# Side-chain edits in a minibinder against a PAS domain-containing protein

The target was a PAS domain-containing protein: MTSTIDSVQQEDQVILLDSVPHPAADAAEPFIVASDRRVILAYPIAEADFERFGPFDPDDDPFCTVLFPDAAFHRLGPPGDVDLEIHPLAMQGLLGYRAHEVVNSSLAAEIATVGSAVPSLRHFVITFQDSTFECVASDYTVVGVYGAGEIASREAFALVR

The starting minibinder was: RARKLTREEKAEIAAEARIPIQFSSGRVFYFFEDEDDGNFYVYYVYDYDGDDYYSEYYFYDDDDDLDYFFELAFDDDLDQ

The predicted pose of the binder on its target:
């Protein structure tokens, strides 16, 4: 039996973004290329996704790039996977090595209140082995998945030039 | 060679850079465009033992030189 109080108290709701490649473990660190309200995140993808976003061989080191337009906030840093329970949204359903969107985000609402010009901000969280990425932006786009990190880096660099 | 940064120098680099590239470890590469030829001066800024340091690099704005630079950048990370 579910009470009506549960439905009224659901503000931050974490959902998975399955269309975004899963971050790899034991791989190169993720990085951000940022310029003027545009954030590009790049990271190596999990071997389980090599077929879905490939094909890639097991010896390949593919990276994806994800573009976040009209970004009003971003960060990349702790926690990592062993400390994920410390994250404020952990109880809402954050999983390791996954991309998420936070529906009814209190952070996005707060940023909109302080004068963001973007009318429809969305809140994204991507969890890595040693860090967590968060971003409040108008959208996300998986720009590409490339066979090497230096290629993904050059492509991300081209998007902000 | 790596040189020690003052707080003021670090802030100036961060404020004036054309493109910052920030890694999750906290390493940052600050690209400055040479207006004369369009190539890049790059400051690699990192923390060591509580102090900030930087190294300087120069790269041509072409795909081969940029790919080589990013390979070197990942080597710092991949060797750990």
């Amino acid at each position: 039996m579910t009470s009506t109080i549960d439905s009224v108290q659901q503000e931050d709701q974490v959902i998975l973004l399955d269309s975004v490649p899963h971050p790899a473990a034991d791989a190169a660190e993720p990085f951000i290329v940022a310029s003027d309200r545009r954030v590009i995140l790049a990271y190596p993808i999990a071997e389980a996704d090599f077929e879905r976003f490939g094909p890639f061989d097991p010896d390949d080191d593919p990276f994806c790039t994800v573009l976040f337009p009209d970004a009003a906030f971003h960060r990349l840093g702790p926690p990592g996977d062993v400390d994920l329970e410390i994250h404020p949204l952990a109880m809402q359903g954050l999983l390791g090595y996954r991309a998420h969107e936070v529906v009814n985000s209190s952070l996005a609402a707060e940023i909109a209140t302080v004068g963001s010009a973007v009318p429809s901000l969305r809140h994204f969280v991507i969890t890595f082995q040693d860090s967590t990425f968060e971003c409040v932006a108008s959208d996300y786009t998986v720009v590409g998945v490339y066979g090497a990190g230096e290629i993904a880096s050059r492509e991300a660099f081209a998007l902000v030039r | 060679r790596a040189r020690k940064l003052t707080r003021e120098e670090k802030a100036e680099i961060a404020a004036e850079a054309r493109i910052p590239i920030q890694f999750s470890s906290g390493r940052v590469f600050y690209f400055f465009e040479d207006e004369d030829d369009g190539n890049f001066y790059v400051y690699y800024v990192y923390d060591y033992d509580g102090d900030d340091y930087y190294s300087e690099y120069y790269f041509y704005d072409d795909d081969d030189d940029l790919d080589y630079f990013f390979e070197l950048a990942f080597d710092d990370d991949l060797d750990q």

All structures and binding effects were predicted by computation, and none was measured experimentally.

## Phe40→Ala

Phe40→Ala was predicted to make binding much weaker, so the starting design remained the baseline. Phe40, on the binder's third strand, had rested against target Phe157 and Arg161. The variant had no reliable bound pose, plausibly because a methyl group could not fill the ring's place.

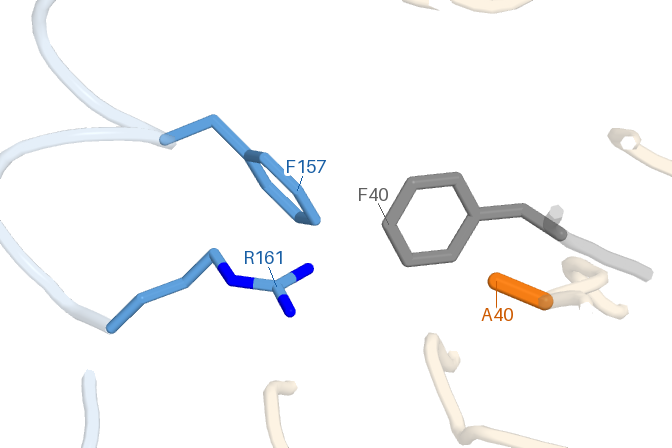
Phe40→Ala beside target Phe157 and Arg161, with the old side chain gray, the new one orange and target residues blue. In every panel, a dashed line is a polar contact in that particular model; only those that persist from model to model count as bonds in the text.

## Phe70→Tyr/Leu78→Trp

With Phe70→Tyr/Leu78→Trp, predicted binding deteriorated sharply, and the pair was dropped. Phe70, on the binder's second helix, had lain against target Glu150 and Ser153, whereas loop residue Leu78 had made no lasting contact. The added hydroxyl may have been hard to bury, but the complex was uncertain and neither edit was tested alone.

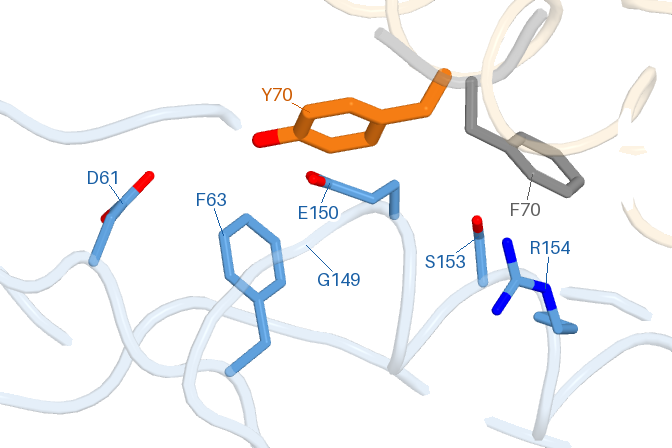
Phe70→Tyr near target Glu150, Ser153 and Arg154.

## Phe40→Leu/Asp63→Gln

Phe40→Leu/Asp63→Gln brought a large decrease in computed affinity and was discarded. It removed both the ring beside target Phe157 and the second-helix charge that had paired with target Arg154. Either loss could explain why no dependable complex emerged.

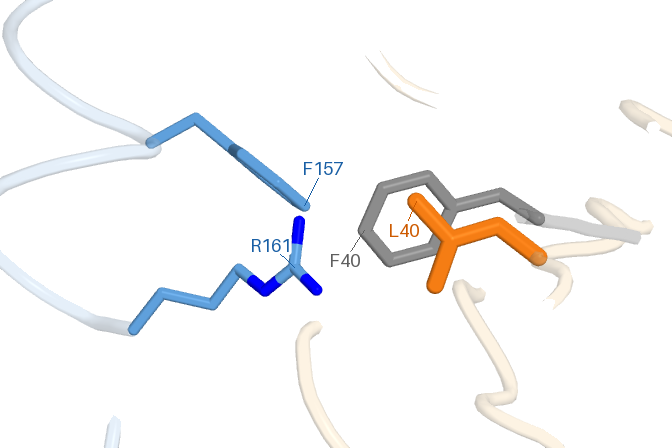
Phe40→Leu beside target Phe157 and Arg161.

## Ile21→Val/Tyr48→Asp

Ile21→Val/Tyr48→Asp left the modelled binder far less attracted to the target, and the baseline stood. Ile21, on the first strand, had nestled among target Phe31, Val33 and Phe157; Tyr48, on the third, had no regular target partner. The variant could not be placed reliably. Valine may have underfilled the hydrophobic patch, or aspartate may have unsettled the binder's sheet.

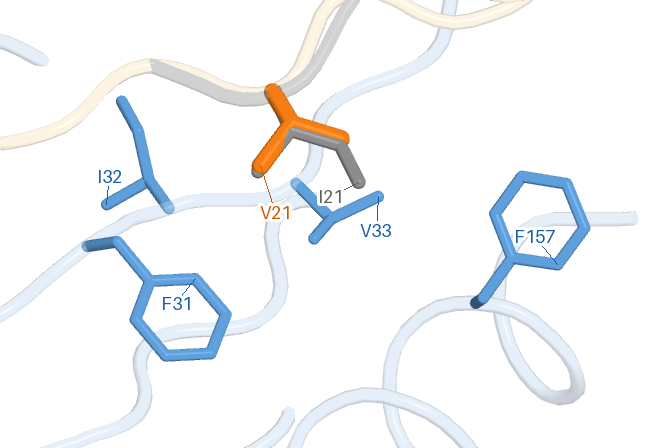
Ile21→Val among target Phe31, Ile32, Val33 and Phe157.

## Phe23→Met/Tyr43→Phe

The prediction for Phe23→Met/Tyr43→Phe was a large loss of binding, and neither edit was kept. First-strand Phe23 had leaned on target Glu29 and Phe31, while third-strand Tyr43 lacked a consistent contact. Flexible methionine perhaps replaced the flat ring poorly, although the uncertain pose and the second edit left this unproven.

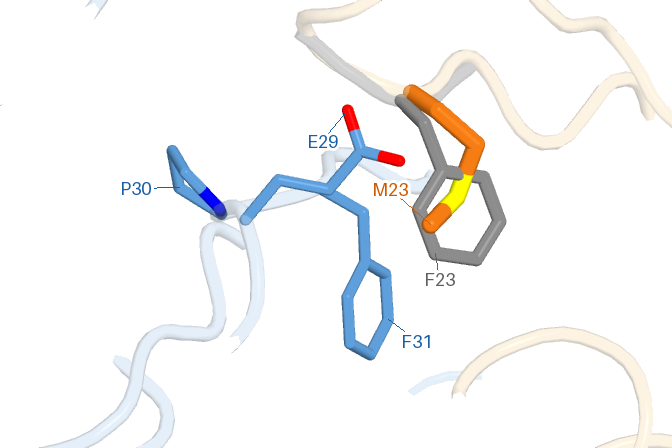
Phe23→Met beside target Glu29, Pro30 and Phe31.

## Phe23→Met/Ser25→Lys

Phe23→Met/Ser25→Lys was expected to make binding much weaker and was set aside. Binder loop residue Ser25 had hydrogen-bonded to target Glu29 through both backbone and side chain. Lysine offered a complementary charge, yet no credible pose resulted. Because this step repeated Phe23→Met, the effect of lysine itself remained unknown.

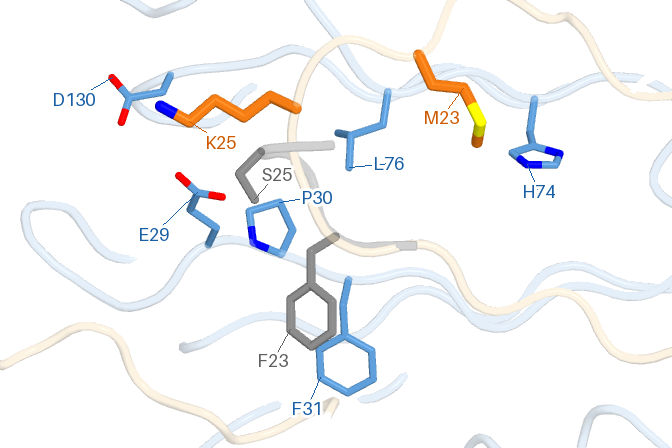
Phe23→Met/Ser25→Lys near target Glu29, Pro30 and Phe31.

## Phe23→Ile

With Phe23→Ile, modelled binding deteriorated, leaving the baseline unchanged. Isoleucine is hydrophobic and suits strands, but the variant found no convincing position on the target. This suggested that the surface at target Glu29 and Phe31 favored the ring's particular shape.

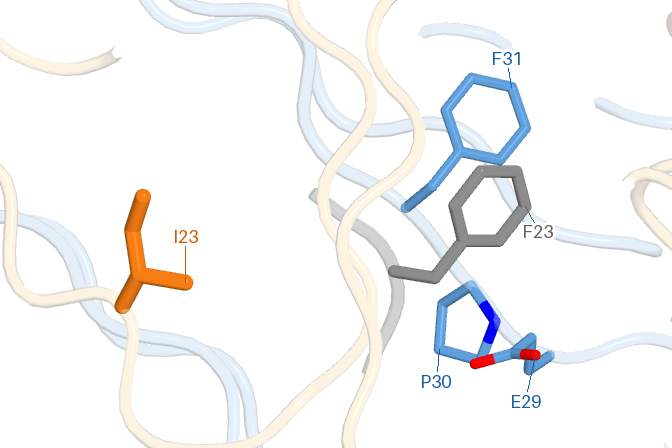
Phe23→Ile, overlaid on the baseline pose, beside target Glu29, Pro30 and Phe31.

## Arg18→Gln/Gln22→Trp

Computed affinity decreased with Arg18→Gln/Gln22→Trp, which was not retained. On the binder's first strand, Arg18 had only grazed target Arg161, and Gln22 had paired backbone to backbone with target Ile32. Tryptophan could in principle keep that bond, so the old contacts did not explain the result, and the new ones were unresolved.

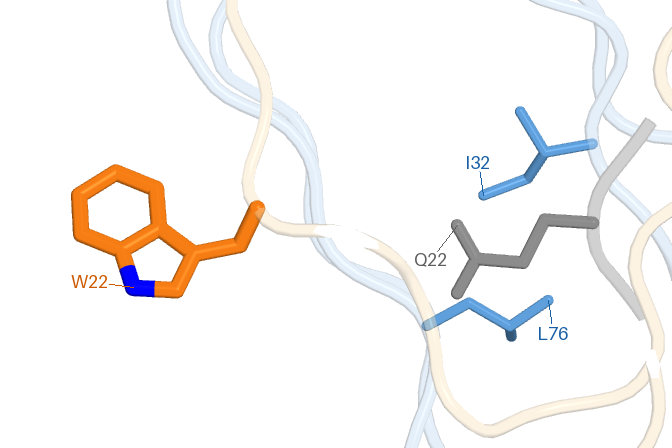
Gln22→Trp, overlaid on the baseline pose, near target Ile32 and Leu76.

## Ser25→Glu/Phe70→Arg

Ser25→Glu/Phe70→Arg loosened the binder's predicted hold and was rejected. The first edit put an acid where serine had bonded to target Glu29, inviting repulsion. The second exchanged the ring against target Glu150 and Ser153 for a flexible cation. No trustworthy pose showed whether arginine reached Glu150, and either edit might have been responsible.

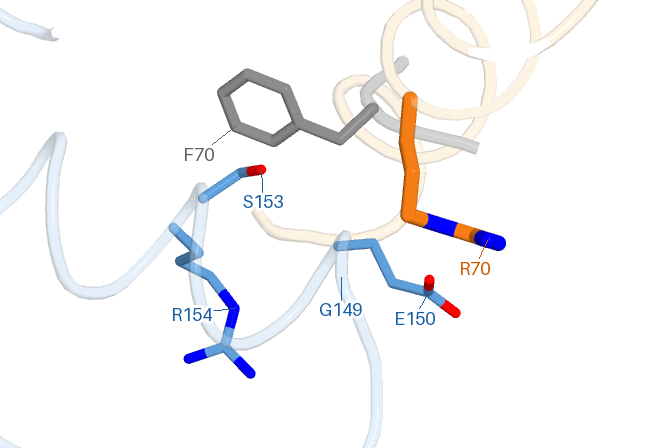
Phe70→Arg, overlaid on the baseline pose, near target Glu150, Ser153 and Arg154.

## Phe74→Tyr

The prediction for Phe74→Tyr was a loss of binding, so the baseline stayed. Phe74, on the binder's second helix, had sat against target Phe31, Phe63 and Gly149. A hydroxyl was probably unwelcome in this largely nonpolar site, though the variant's placement was uncertain.

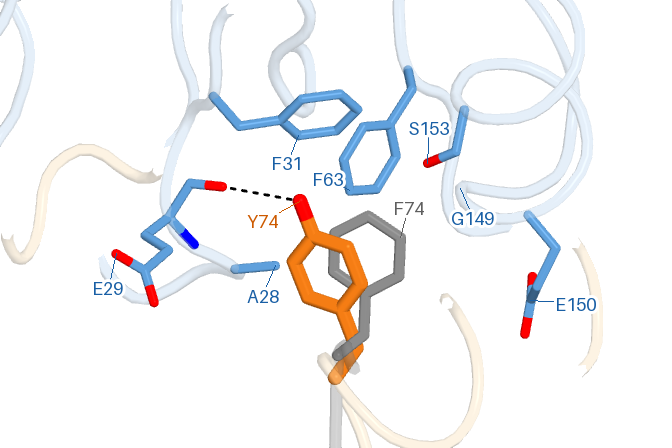
Phe74→Tyr among target Phe31, Phe63 and Gly149.

## Arg27→Tyr/Leu66→Glu

Arg27→Tyr/Leu66→Glu was predicted to make binding far weaker and was abandoned. Second-strand Arg27 had formed a salt bridge with target Glu29, and second-helix Leu66 had touched target Phe157. Removing a paired charge or adding one beside a hydrophobic ring could each account for the lack of a well-defined complex.

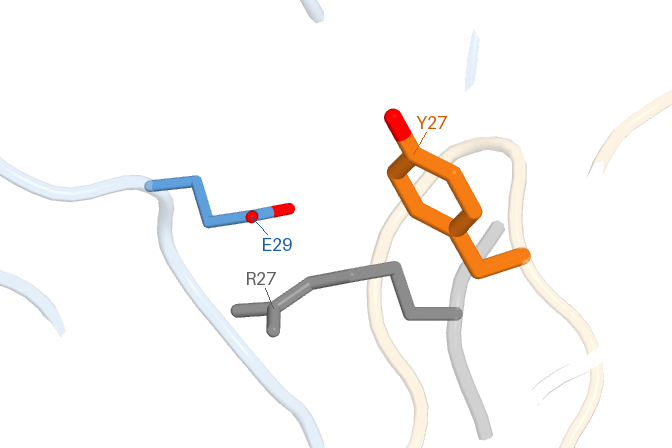
Arg27→Tyr, overlaid on the baseline pose, beside target Glu29.

## Pro20→Tyr

With Pro20→Tyr, predicted binding improved greatly, and the variant became the baseline. Pro20, on the binder's first strand, had merely brushed target Ile32, Val33 and Ala34. Tyr20 lay against Ala34, formed a backbone-to-backbone hydrogen bond with it, and also hydrogen-bonded to target His74. Proline lacks a backbone amide hydrogen, so replacing it probably let the two strands pair more fully. Elsewhere, binder Gln22 gained a hydrogen bond to the backbone of target Leu76, and binder Glu71 no longer sat close to the like-charged target Glu150.

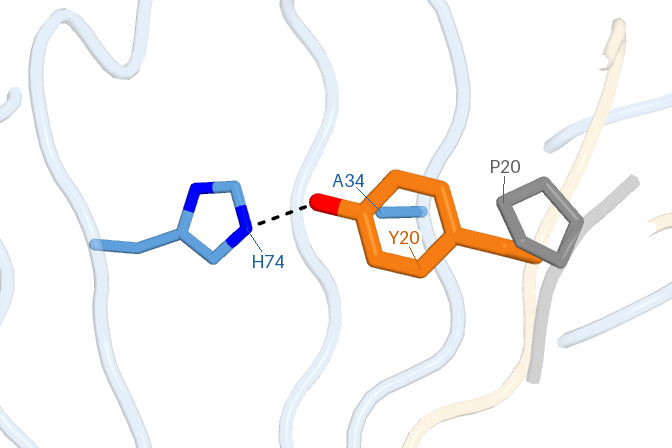
Pro20→Tyr beside target Ala34 and His74.

## Ile19→Val/Phe74→Met

Computed affinity increased with Ile19→Val/Phe74→Met, and both edits joined Tyr20 in the baseline. First-strand Val19 kept isoleucine's contacts with target Phe157, Val160 and Arg161. Met74 retained target Phe31, Phe63, Gly149 and Glu150 but lost Ser153. New packing appeared between binder Tyr20 and target His74, binder Ile21 and target Phe31, and binder Asp67 and target Arg154, while Gln22 lost its bond to target Leu76. Slimmer nonpolar side chains may have let the surfaces settle together, but neither edit could be credited alone.

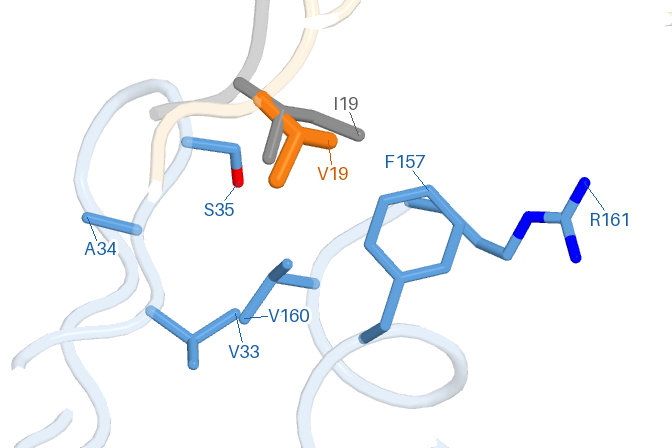
Ile19→Val beside target Phe157, Val160 and Arg161.

## Ser24→Trp

Ser24→Trp left the modelled binder less attracted to the target and was not adopted. In the binder loop, Ser24 had hydrogen-bonded to target Glu29 through its hydroxyl and backbone. Tryptophan kept the backbone bond to target Pro30, added a bond to the backbone of target Ala28, and reached target Asp130 and Ser131. However, both bonds to Glu29 disappeared, as did the one from the backbone of binder Ser25. The wider contact apparently did not repay the disrupted polar network.

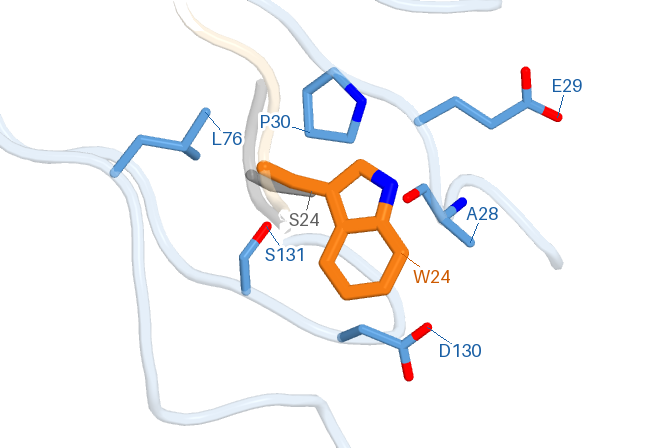
Ser24→Trp among target Ala28, Glu29, Pro30, Leu76, Asp130 and Ser131.

## Tyr20→Leu

The prediction for Tyr20→Leu was essentially no change in binding, and the baseline kept tyrosine. Leucine preserved the packing and backbone bond with target Ala34 but gave up target His74, while binder Gln22 regained its bond to target Leu76. This step suggested that the earlier gain owed more to strand pairing than to tyrosine's ring or hydroxyl.

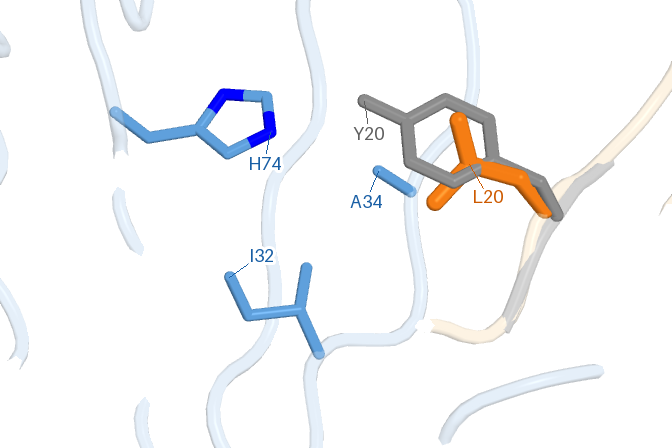
Tyr20→Leu near target Ile32, Ala34 and His74.

## Ile19→Val/Pro20→Tyr/Phe74→Met and the target's preferences

The best design carried Ile19→Val/Pro20→Tyr/Phe74→Met and was predicted, with a well-defined interface, to bind far better than the start: RARKLTREEKAEIAAEARVYIQFSSGRVFYFFEDEDDGNFYVYYVYDYDGDDYYSEYYFYDDDDDLDYFFELAMDDDLDQ

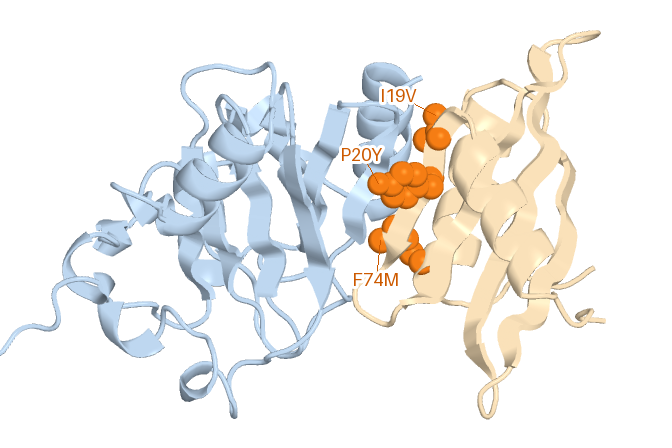
The final complex, with the target pale blue, the binder pale orange and the side chains changed by Ile19→Val/Pro20→Tyr/Phe74→Met as orange spheres.

The predictions favored a binder strand paired with target Ile32 and Ala34, with position 20 able to donate a backbone hydrogen bond: tyrosine or leucine served far better than proline. Around target Phe31 and Phe157, they favored nonpolar side chains, notably phenylalanine at binder positions 23 and 40, and Val19 together with Met74. Keeping binder Ile21, Leu66 and Phe70 also appeared prudent, although these were changed only in pairs.

At target Glu29, the predictions favored the small, hydrogen-bonding binder Ser24. Paired edits gave more tentative support to binder Ser25 and Arg27 there, and to binder Asp63 opposite target Arg154. The changes to avoid were removing the rings at 23 or 40, adding a hydroxyl to a ring at 74, and trading the loop's hydrogen bonds for bulk.